Mutational analysis of a minibinder against a DUF2262 protein

The target is a DUF2262 domain-containing protein from Rhodothermales, possibly a single domain of it: MTYAPIDHPRLGRLEYDDYRHWYAGRLGVAEPPATLYVSCDDDGPNLDAADRVVAALDRLREEAEARAVADLLDDKNGNWLGDDDADETAESFRAKMRLQSVVIEPDGGASFSFDDGDLFWGHTIMVYRAPDGTWDEADIAG

The starting design is a 66-residue minibinder: MTLEDLRKFYSRQTREELERIRDLLDQAPVILVYRRNGEIVSQPDPEGRSLSAERQREIIEELLAR

Backbone model:
């Protein structure tokens, strides 16, 4: 099966990465932009799920950030401070996060990856949204 | 990211989780691993910034030997 690039009216140009088995494109208009990835199974990419996530991106990003603060702030302040670091507040923690990418899975689940702003010494903050719209507990990815 | 940063990351994992991560690295060496619904999962690492799978495996084996 040849996977041609897709020109989607709202998602834009998506190009297939054969090694990772996903389509890649730009996410949003901010500079630098985050990256959209749409994973493929035998039926191809779930563009409808991707479109729904992108249509609600500002709200979903805010929800993911709130979940990360709720689940990870205490770990940051308990285990990831250097000698001269002040504790983060919910506000300062959230301000250091920057959405880096979203991966849309064929079942409609979505993983939101954030640059950590050195909160966790360069480890990505991951927040997963299940296909039914529920958020999983946030984690640090390595 | 330093070697010590990576050791700190893997020290958060249980022995069972470290064994799972080792198995995932054997299947695909350029991945991100994290917990999803209480279980270790992986996805491709689009940035490719991770230390090599060999270095990661070395750290994991070091921790498992303790």
């Amino acid at each position: 099966m040849t996977y041609a690039p897709i020109d989607h009216p709202r998602l834009g140009r998506l190009e297939y990465d054969d090694y990772r088995h996903w389509y890649a494109g730009r996410l949003g208009v901010a500079e630098p932009p985050a990256t959209l990835y749409v994973s493929c199974d035998d039926d191809g990419p779930n563009l409808d799920a991707a479109d729904r996530v992108v249509a609600a991106l500002d709200r979903l990003r805010e929800e993911a950030e709130a979940r990360a603060v709720a689940d990870l702030l205490d770990d940051k302040n308990g285990n990831w401070l250097g000698d001269d670091d002040a504790d983060e507040t919910a506000e300062s923690f959230r301000a250091k996060m920057r959405l880096q990418s979203v991966v849309i899975e064929p079942d409609g689940g979505a993983s939101f990856s954030f640059d950590d702003g050195d909160l966790f010494w360069g480890h990505t903050i991951m927040v997963y949204r299940a296909p039914d719209g529920t958020w999983d507990e946030a984690d640090i990815a390595g | 990211m330093t070697l010590e940063d990576l050791r700190k990351f893997y020290s958060r994992q249980t022995r069972e989780e470290l064994e799972r991560i080792r198995d995932l690295l054997d299947q695909a060496p350029v991945i991100l691993v994290y917990r999803r619904n209480g279980e270790i999962v992986s996805q491709p690492d689009p940035e490719g910034r991770s230390l090599s799978a060999e270095r990661q495996r070395e750290i994991i084996e070091e921790l498992l030997a303790r």

The site spans the face and edge of a target β-sheet. The binder's first strand, from Leu32 to Arg36, runs along target residues Asp139 to Gly142, with Val33 hydrogen-bonded backbone to backbone with Gly142. Its second strand and the following loop reach across to the target's Ser111, Trp22 and Tyr37. Its first helix lies against the target's Trp80, Trp121 and His123.

All structures and binding effects described here are computed, not measured. Each variant is made from, and compared with, the best design so far, called the template. Mutations are always in the binder.

1. Met1→Glu replaces an N-terminal residue that packs on target His123, and Glu47→Lys reverses a loop charge with no steady partner. The variant shows greatly reduced predicted binding. The model finds no reliable docking arrangement. Glutamate may be a poor substitute for methionine's nonpolar packing, but the effects of the two mutations cannot be separated.

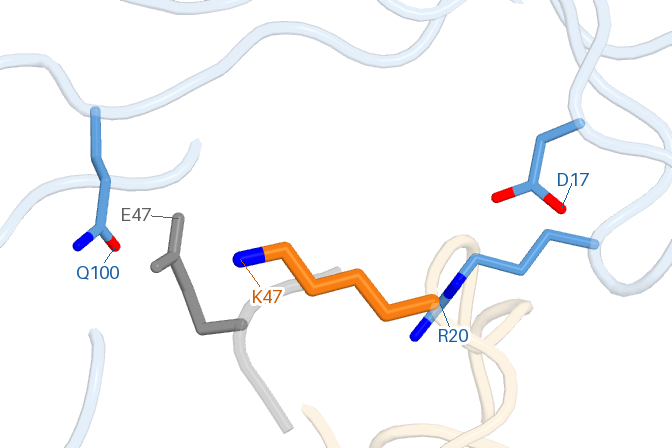
Glu47→Lys overlaid on the template's pose near target Asp17, Arg20 and Gln100, with the old side chain gray, the new one orange and target residues blue. Here and below, any dashes link polar atoms that lie close in one sampled model; the text goes by what most predictions agree on, which may be fewer bonds.

2. Lys8→Asn shortens a first-helix side chain that hydrogen-bonds to the backbone of target Asn79 and packs on Trp80 and Trp121. Per the model, the mutation probably impairs recognition. Asn8 makes no lasting contact, and binder Asp5 loses its backbone hydrogen bond to target His123. Asparagine seems too short to lie along the indole rings and reach the backbone beyond.

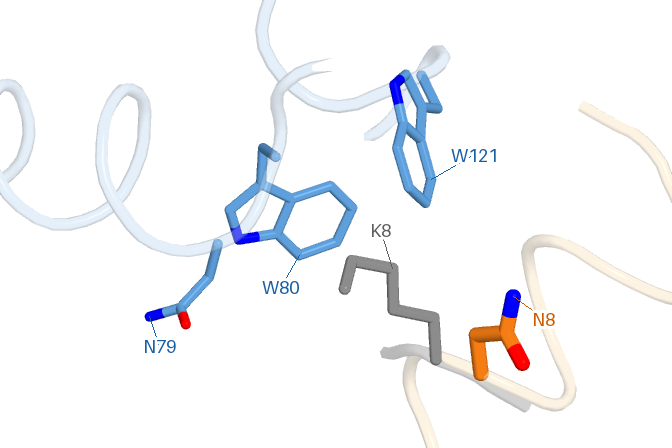
Lys8→Asn beside target Asn79, Trp80 and Trp121.

3. Phe9→Leu removes a ring that packs on target His123, Ile140, Ala141 and Gly142. Arg35→Met alters a strand residue that holds target Asp139 by a backbone hydrogen bond, packing and a salt bridge. Applied to the template, the pair strongly disfavors predicted binding. No dependable complex emerges. Leucine may underfill the ring's space and methionine cannot pair with a carboxylate, so either could be responsible.

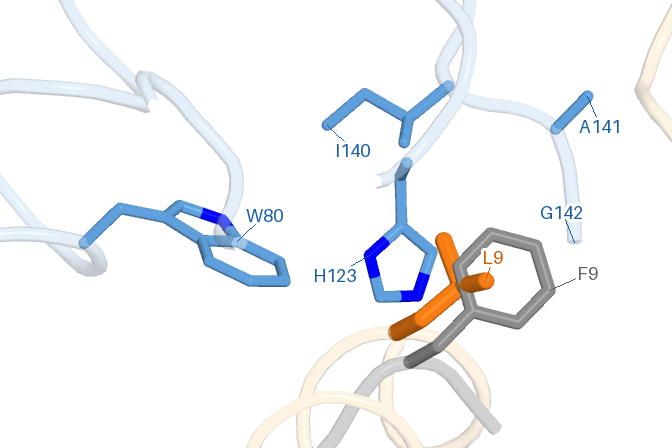
Phe9→Leu among target Trp80, His123, Ile140, Ala141 and Gly142.

4. Asn37→His changes a loop residue that makes a backbone hydrogen bond to target Asp136. The variant shows essentially unchanged predicted binding, and the template is retained. Histidine keeps the bond and adds packing on Asp136. A contact made through the main chain plausibly depends little on the side chain.

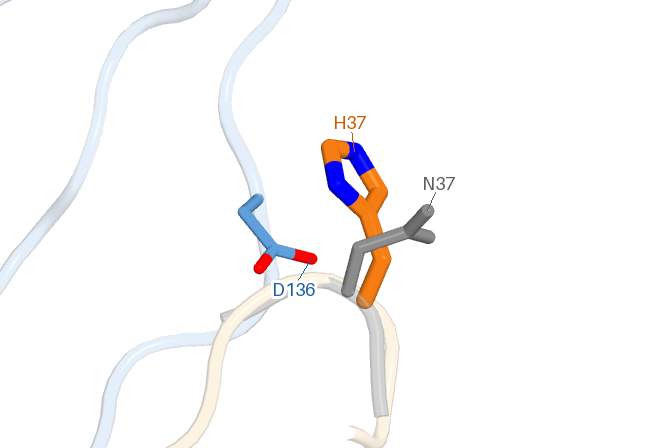
Asn37→His next to target Asp136.

5. Phe9→Trp enlarges the ring between target His123 and the terminal strand, Arg35→Asn removes the charge facing Asp139, and Glu47→Gln neutralizes a residue with no regular partner. Per the model, these mutations probably impair recognition severely. The binder cannot be placed with confidence. Crowding by the indole and loss of the salt bridge are both possible causes.

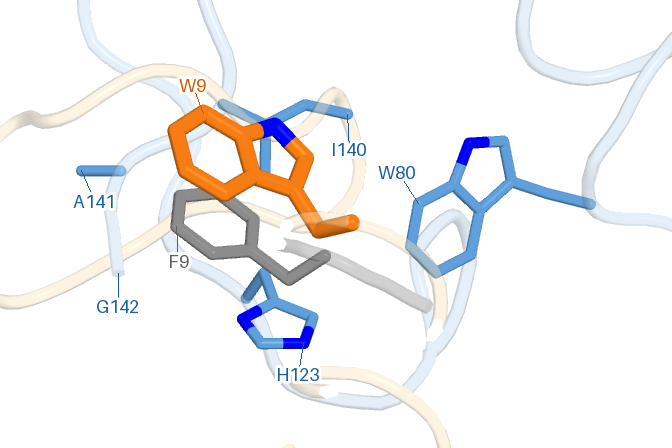
Phe9→Trp overlaid on the template's pose, with target Trp80, His123 and Ile140 to Gly142.

6. Met1→Pro changes the terminal residue resting on target His123, while Ile59→Val trims a third-helix residue with no steady target contact. Applied to the template, the pair favors predicted binding, and this variant becomes the template. Pro1 still packs on His123, and Val59 stays out of the interface. Binder Asp5 loses its hydrogen bond to His123, and Arg12 leaves target Asp75 and Trp80, so the contacts do not explain the gain.

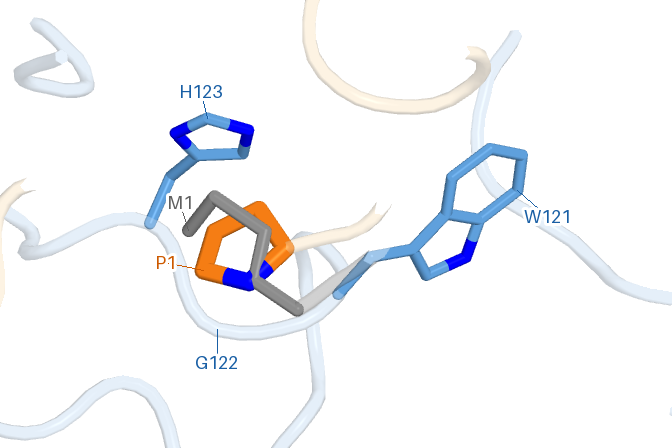
Met1→Pro beside target Trp121, Gly122 and His123.

7. Leu6→Lys puts a charge on a first-helix residue that only grazes target His123. The variant shows greatly improved predicted binding and is adopted as the template. Lys6 lightly touches His123 and Gly142. Binder Leu32 gains packing on Gly142, while Arg49 loses a hydrogen bond to target Thr124. These changes are modest for so large an effect. Lysine may be attracted to the acidic target, whose chain ends at Gly142, although no salt bridge is seen.

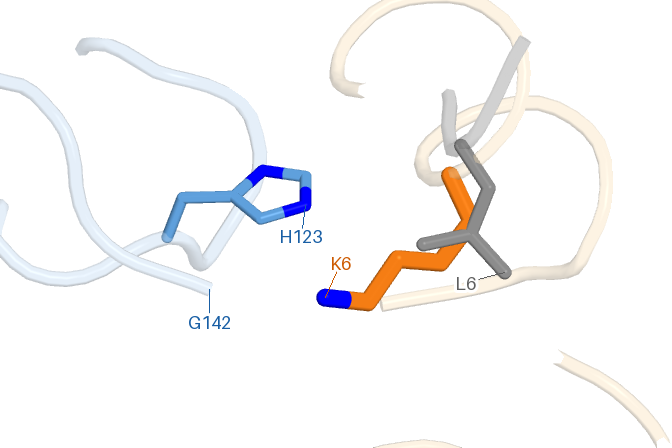
Leu6→Lys near target His123 and Gly142.

8. Lys8→Arg changes the residue against target Asn79, Trp80 and Trp121. Arg35→Val replaces one that now makes only its backbone bond to Asp139, and Arg49→Lys one that brushes Gln100 and Asp115. Per the model, the combination probably impairs recognition. Arg8 keeps the hydrogen bond and both tryptophans but no longer packs on Asn79. Val35 keeps the backbone bond, and Lys49 skims only Asp115. Small losses may add up, but none is isolated.

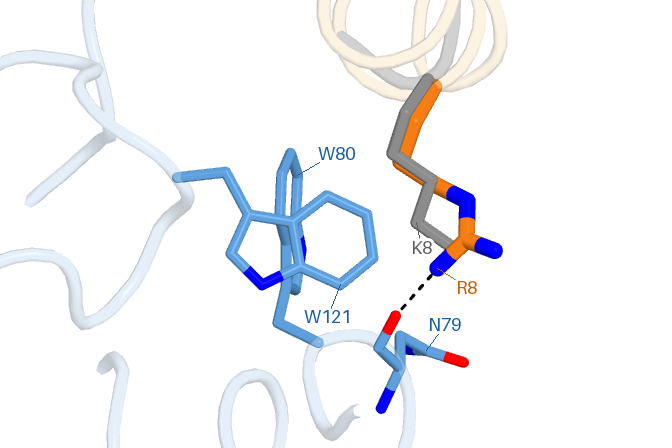
Lys8→Arg with target Asn79, Trp80 and Trp121.

9. Gln43→Trp replaces a second-strand residue that hydrogen-bonds to target Ser111. Applied to the template, it strongly disfavors predicted binding. Trp43 packs on target Met126 instead, and the binder shifts. Its Lys8 leaves Asn79 and Trp80, and its Asp5 approaches the like-charged Asp118. New contacts from Pro1 to target Gly142 and from Lys6 to His123 do not compensate. The indole is probably too bulky for a spot suited to a slim polar group.

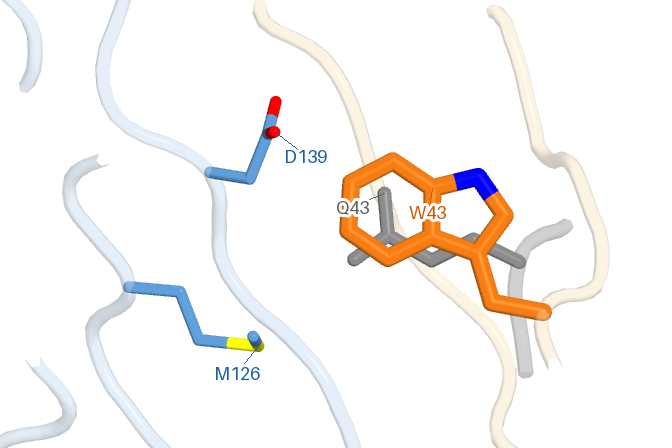
Gln43→Trp near target Met126 and Asp139, with the template superimposed on the variant's pose.

10. Lys6→Phe replaces the charge beside target His123 and Gly142, and Gln43→Met removes the amide bonded to Ser111. The variant shows reduced predicted binding. Yet Phe6 packs on His123 and Gly142, and Met43 on target Val103 and Met126. Binder Tyr34 and Arg36 form hydrogen bonds to Ser111, and Asp5 regains its bond to His123. The added contacts apparently fail to repay the loss of the charge, the amide or both.

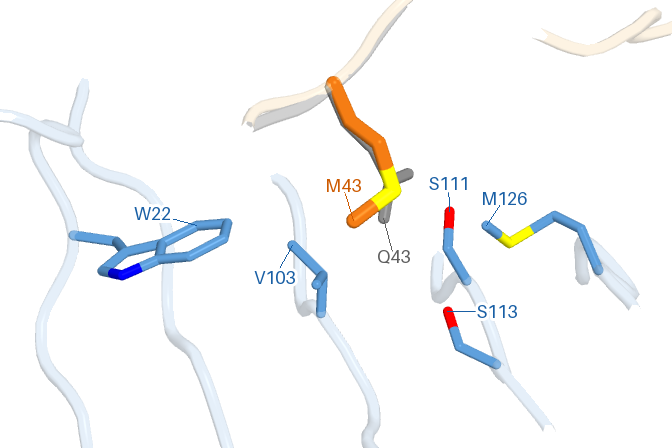
Gln43→Met among target Trp22, Val103, Ser111, Ser113 and Met126.

11. Arg35→Trp places a large ring on the strand residue whose backbone bonds to target Asp139. Per the model, it probably impairs recognition severely. Trp35 keeps that bond and packs on Asp139, but binder Tyr34 loses its own packing there. Farther away, binder Asp45 loses its backbone bond to target Arg20, against which Pro46 now packs. Arginine's charge may matter beside this acidic strand even without a steady salt bridge, or the ring may disturb its neighbors.

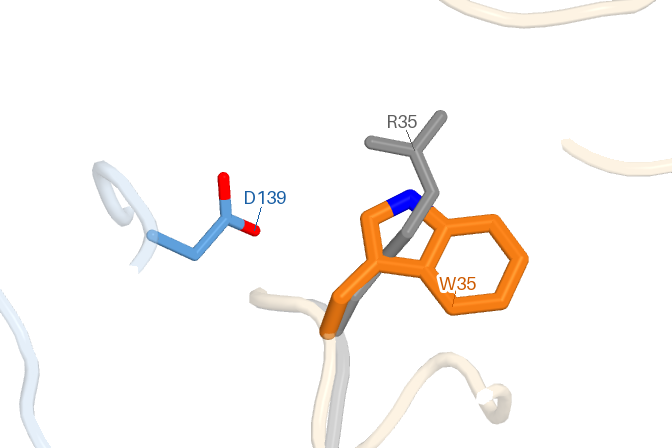
Arg35→Trp against target Asp139.

12. Asp5→Val changes a helix residue that packs on target Trp121, and Arg36→Tyr a strand residue that forms a salt bridge with Glu105 and packs on Tyr128. Applied to the template, the pair strongly disfavors predicted binding. The model settles on no credible complex. Tyrosine cannot replace the ion pair, and valine is a weak helix former, so both may contribute.

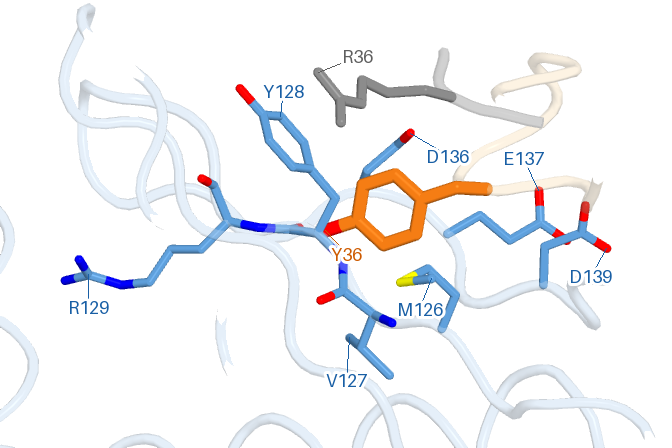
Arg36→Tyr overlaid on the template's pose, with target Met126, Tyr128, Asp136 and Asp139 among its neighbors.

13. Lys6→Leu restores the original residue near target His123 and Gly142. Asp26→Glu and Arg55→Glu alter second- and third-helix positions that lack steady target contacts. The variant shows greatly reduced predicted binding. None of the new residues engages the target. Binder Leu32 loses its packing on Gly142 and Lys8 its packing on Asn79, though Arg12 regains target Asp75. The result mirrors variant 7, pointing to Lys6, but the added negative charge at position 55 may also oppose the acidic target.

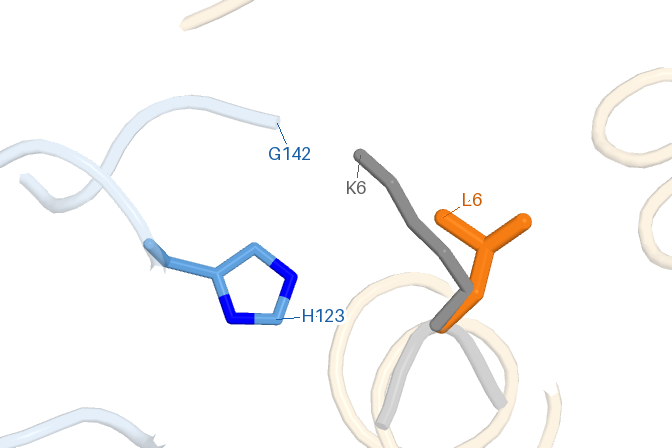
Lys6→Leu near target His123 and Gly142.

14. Lys6→Arg keeps the charge near target His123, Leu32→Phe enlarges a residue resting on Ala141 and Gly142, and Arg36→Pro removes the partner of Glu105 and Tyr128. Per the model, the set probably impairs recognition severely. No trustworthy pose results. Proline is a likely cause, since it lacks both the charge and the backbone NH useful in a strand, but the other mutations are not tested alone.

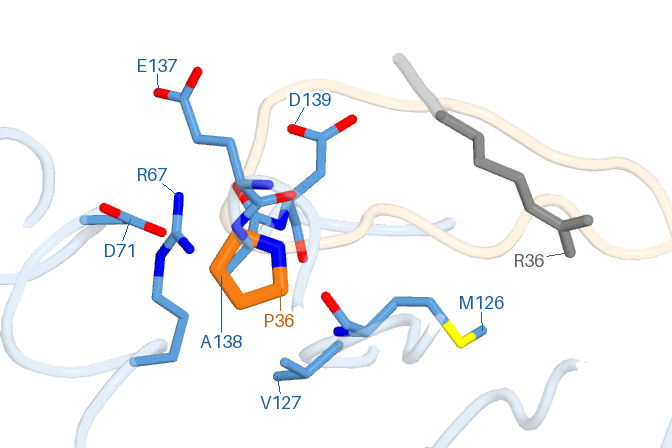
Arg36→Pro overlaid on the template's pose, with target Met126, Val127 and Glu137 to Asp139 among its neighbors.

15. Phe9→Asn removes the ring against target His123 and Ile140 to Gly142. Arg35→Asn changes the residue bonded to Asp139, and Gln43→Phe the one bonded to Ser111. Applied to the template, the three strongly disfavor predicted binding. The binder shifts, bringing Asn9 onto target Trp80 and Trp121 while Lys8 leaves Asn79 and Trp80. Asn35 only grazes target Asp75 and Asp139, and Phe43 finds no partner. The resemblance to variant 9 suggests that bulk at position 43 contributes.

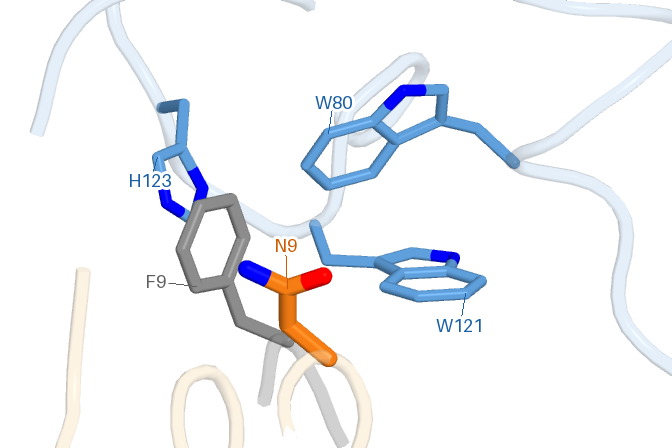
Phe9→Asn near target Trp80, Trp121 and His123, with the template superimposed on the variant's pose.

16. Phe9→Val shrinks the same ring position, Gln43→Arg replaces the partner of target Ser111, and Pro46→Ser alters a loop residue packed on Trp22 and Tyr37. The variant shows greatly reduced predicted binding. The pose again slips, with Val9 on target Trp80 and Trp121 and Lys8 displaced. Arg43 forms a salt bridge with target Asp139, while Ser46 keeps Trp22, gives up Tyr37 and makes a backbone bond to Arg20. These new polar contacts seem unable to replace the original fit.

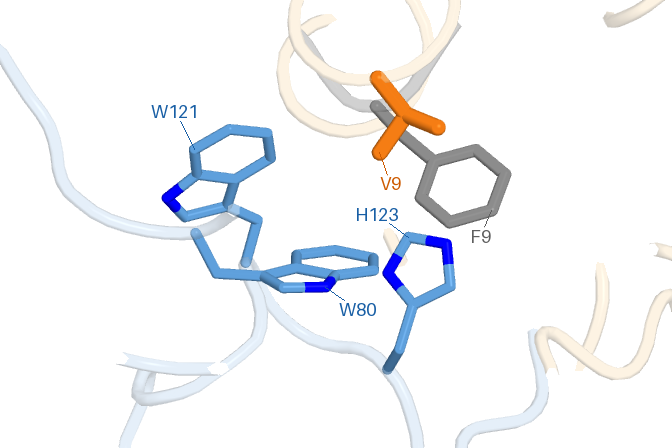
Phe9→Val near target Trp80, Trp121 and His123, with the template superimposed on the variant's pose.

17. Lys8→Tyr changes the residue that bonds to target Asn79 and packs on it, Trp80 and Trp121. Glu39→Arg, in the second strand, and Leu51→Pro, in a loop, affect positions without steady target contacts. Per the model, the combination probably enhances recognition, and it becomes the template. Tyr8 retains the hydrogen bond and both tryptophans, while Arg39 and Pro51 remain outside the interface. Binder Arg12 moves from target Asp139 and Ile140 to Asp75 and Asn79, Leu32 gains target Thr124, and Asp45 loses its bond to target Arg20. Aromatic packing, a more positive charge or a stiffer loop could each help.

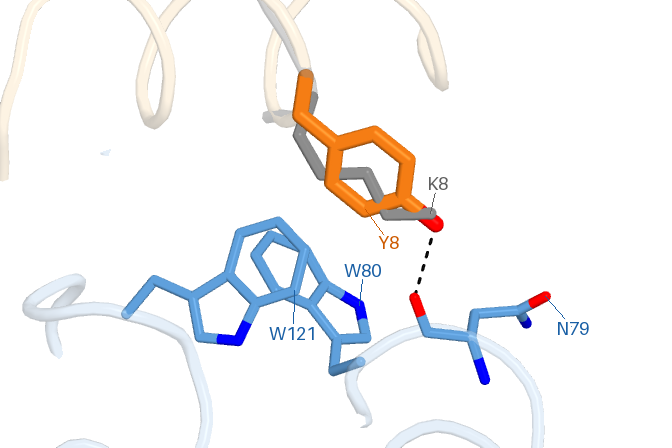
Lys8→Tyr with target Asn79, Trp80 and Trp121.

Variant 17 is the best design, with a confidently modelled interface and far better predicted binding than the start. It carries Met1→Pro, Leu6→Lys, Lys8→Tyr, Glu39→Arg, Leu51→Pro and Ile59→Val: PTLEDKRYFYSRQTREELERIRDLLDQAPVILVYRRNGRIVSQPDPEGRSPSAERQREVIEELLAR

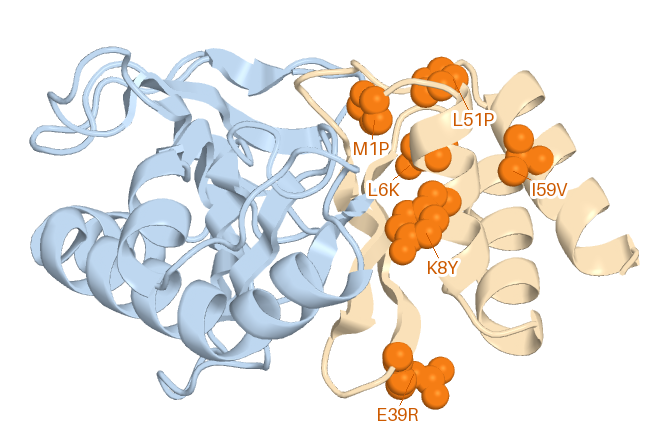
The final complex, with the target pale blue, the binder pale orange and side chains that differ from the start shown as orange spheres.

The predictions favor a binder that pairs a strand with the target's terminal strand and sets a helix against its tryptophans. On the helix, lysine at position 6 gives the clearest single gain. Position 8 suits a side chain, such as lysine or tyrosine, long enough to cover target Trp80 and Trp121 and donate a hydrogen bond to the Asn79 backbone. Phe9 appears best retained against target His123 and Ile140 to Gly142, although it is only ever changed alongside other residues.

On the strands, the predictions favor arginine at position 35 facing target Asp139 and glutamine at position 43 facing Ser111. With less direct evidence, they also favor Arg36 against target Glu105 and Tyr128, and Pro46 on Trp22 and Tyr37. Position 37 accepts asparagine or histidine. The changes to avoid are a short side chain at position 8, bulky rings at positions 35 and 43, and the exchange of positive charge near this acidic surface for hydrophobic packing.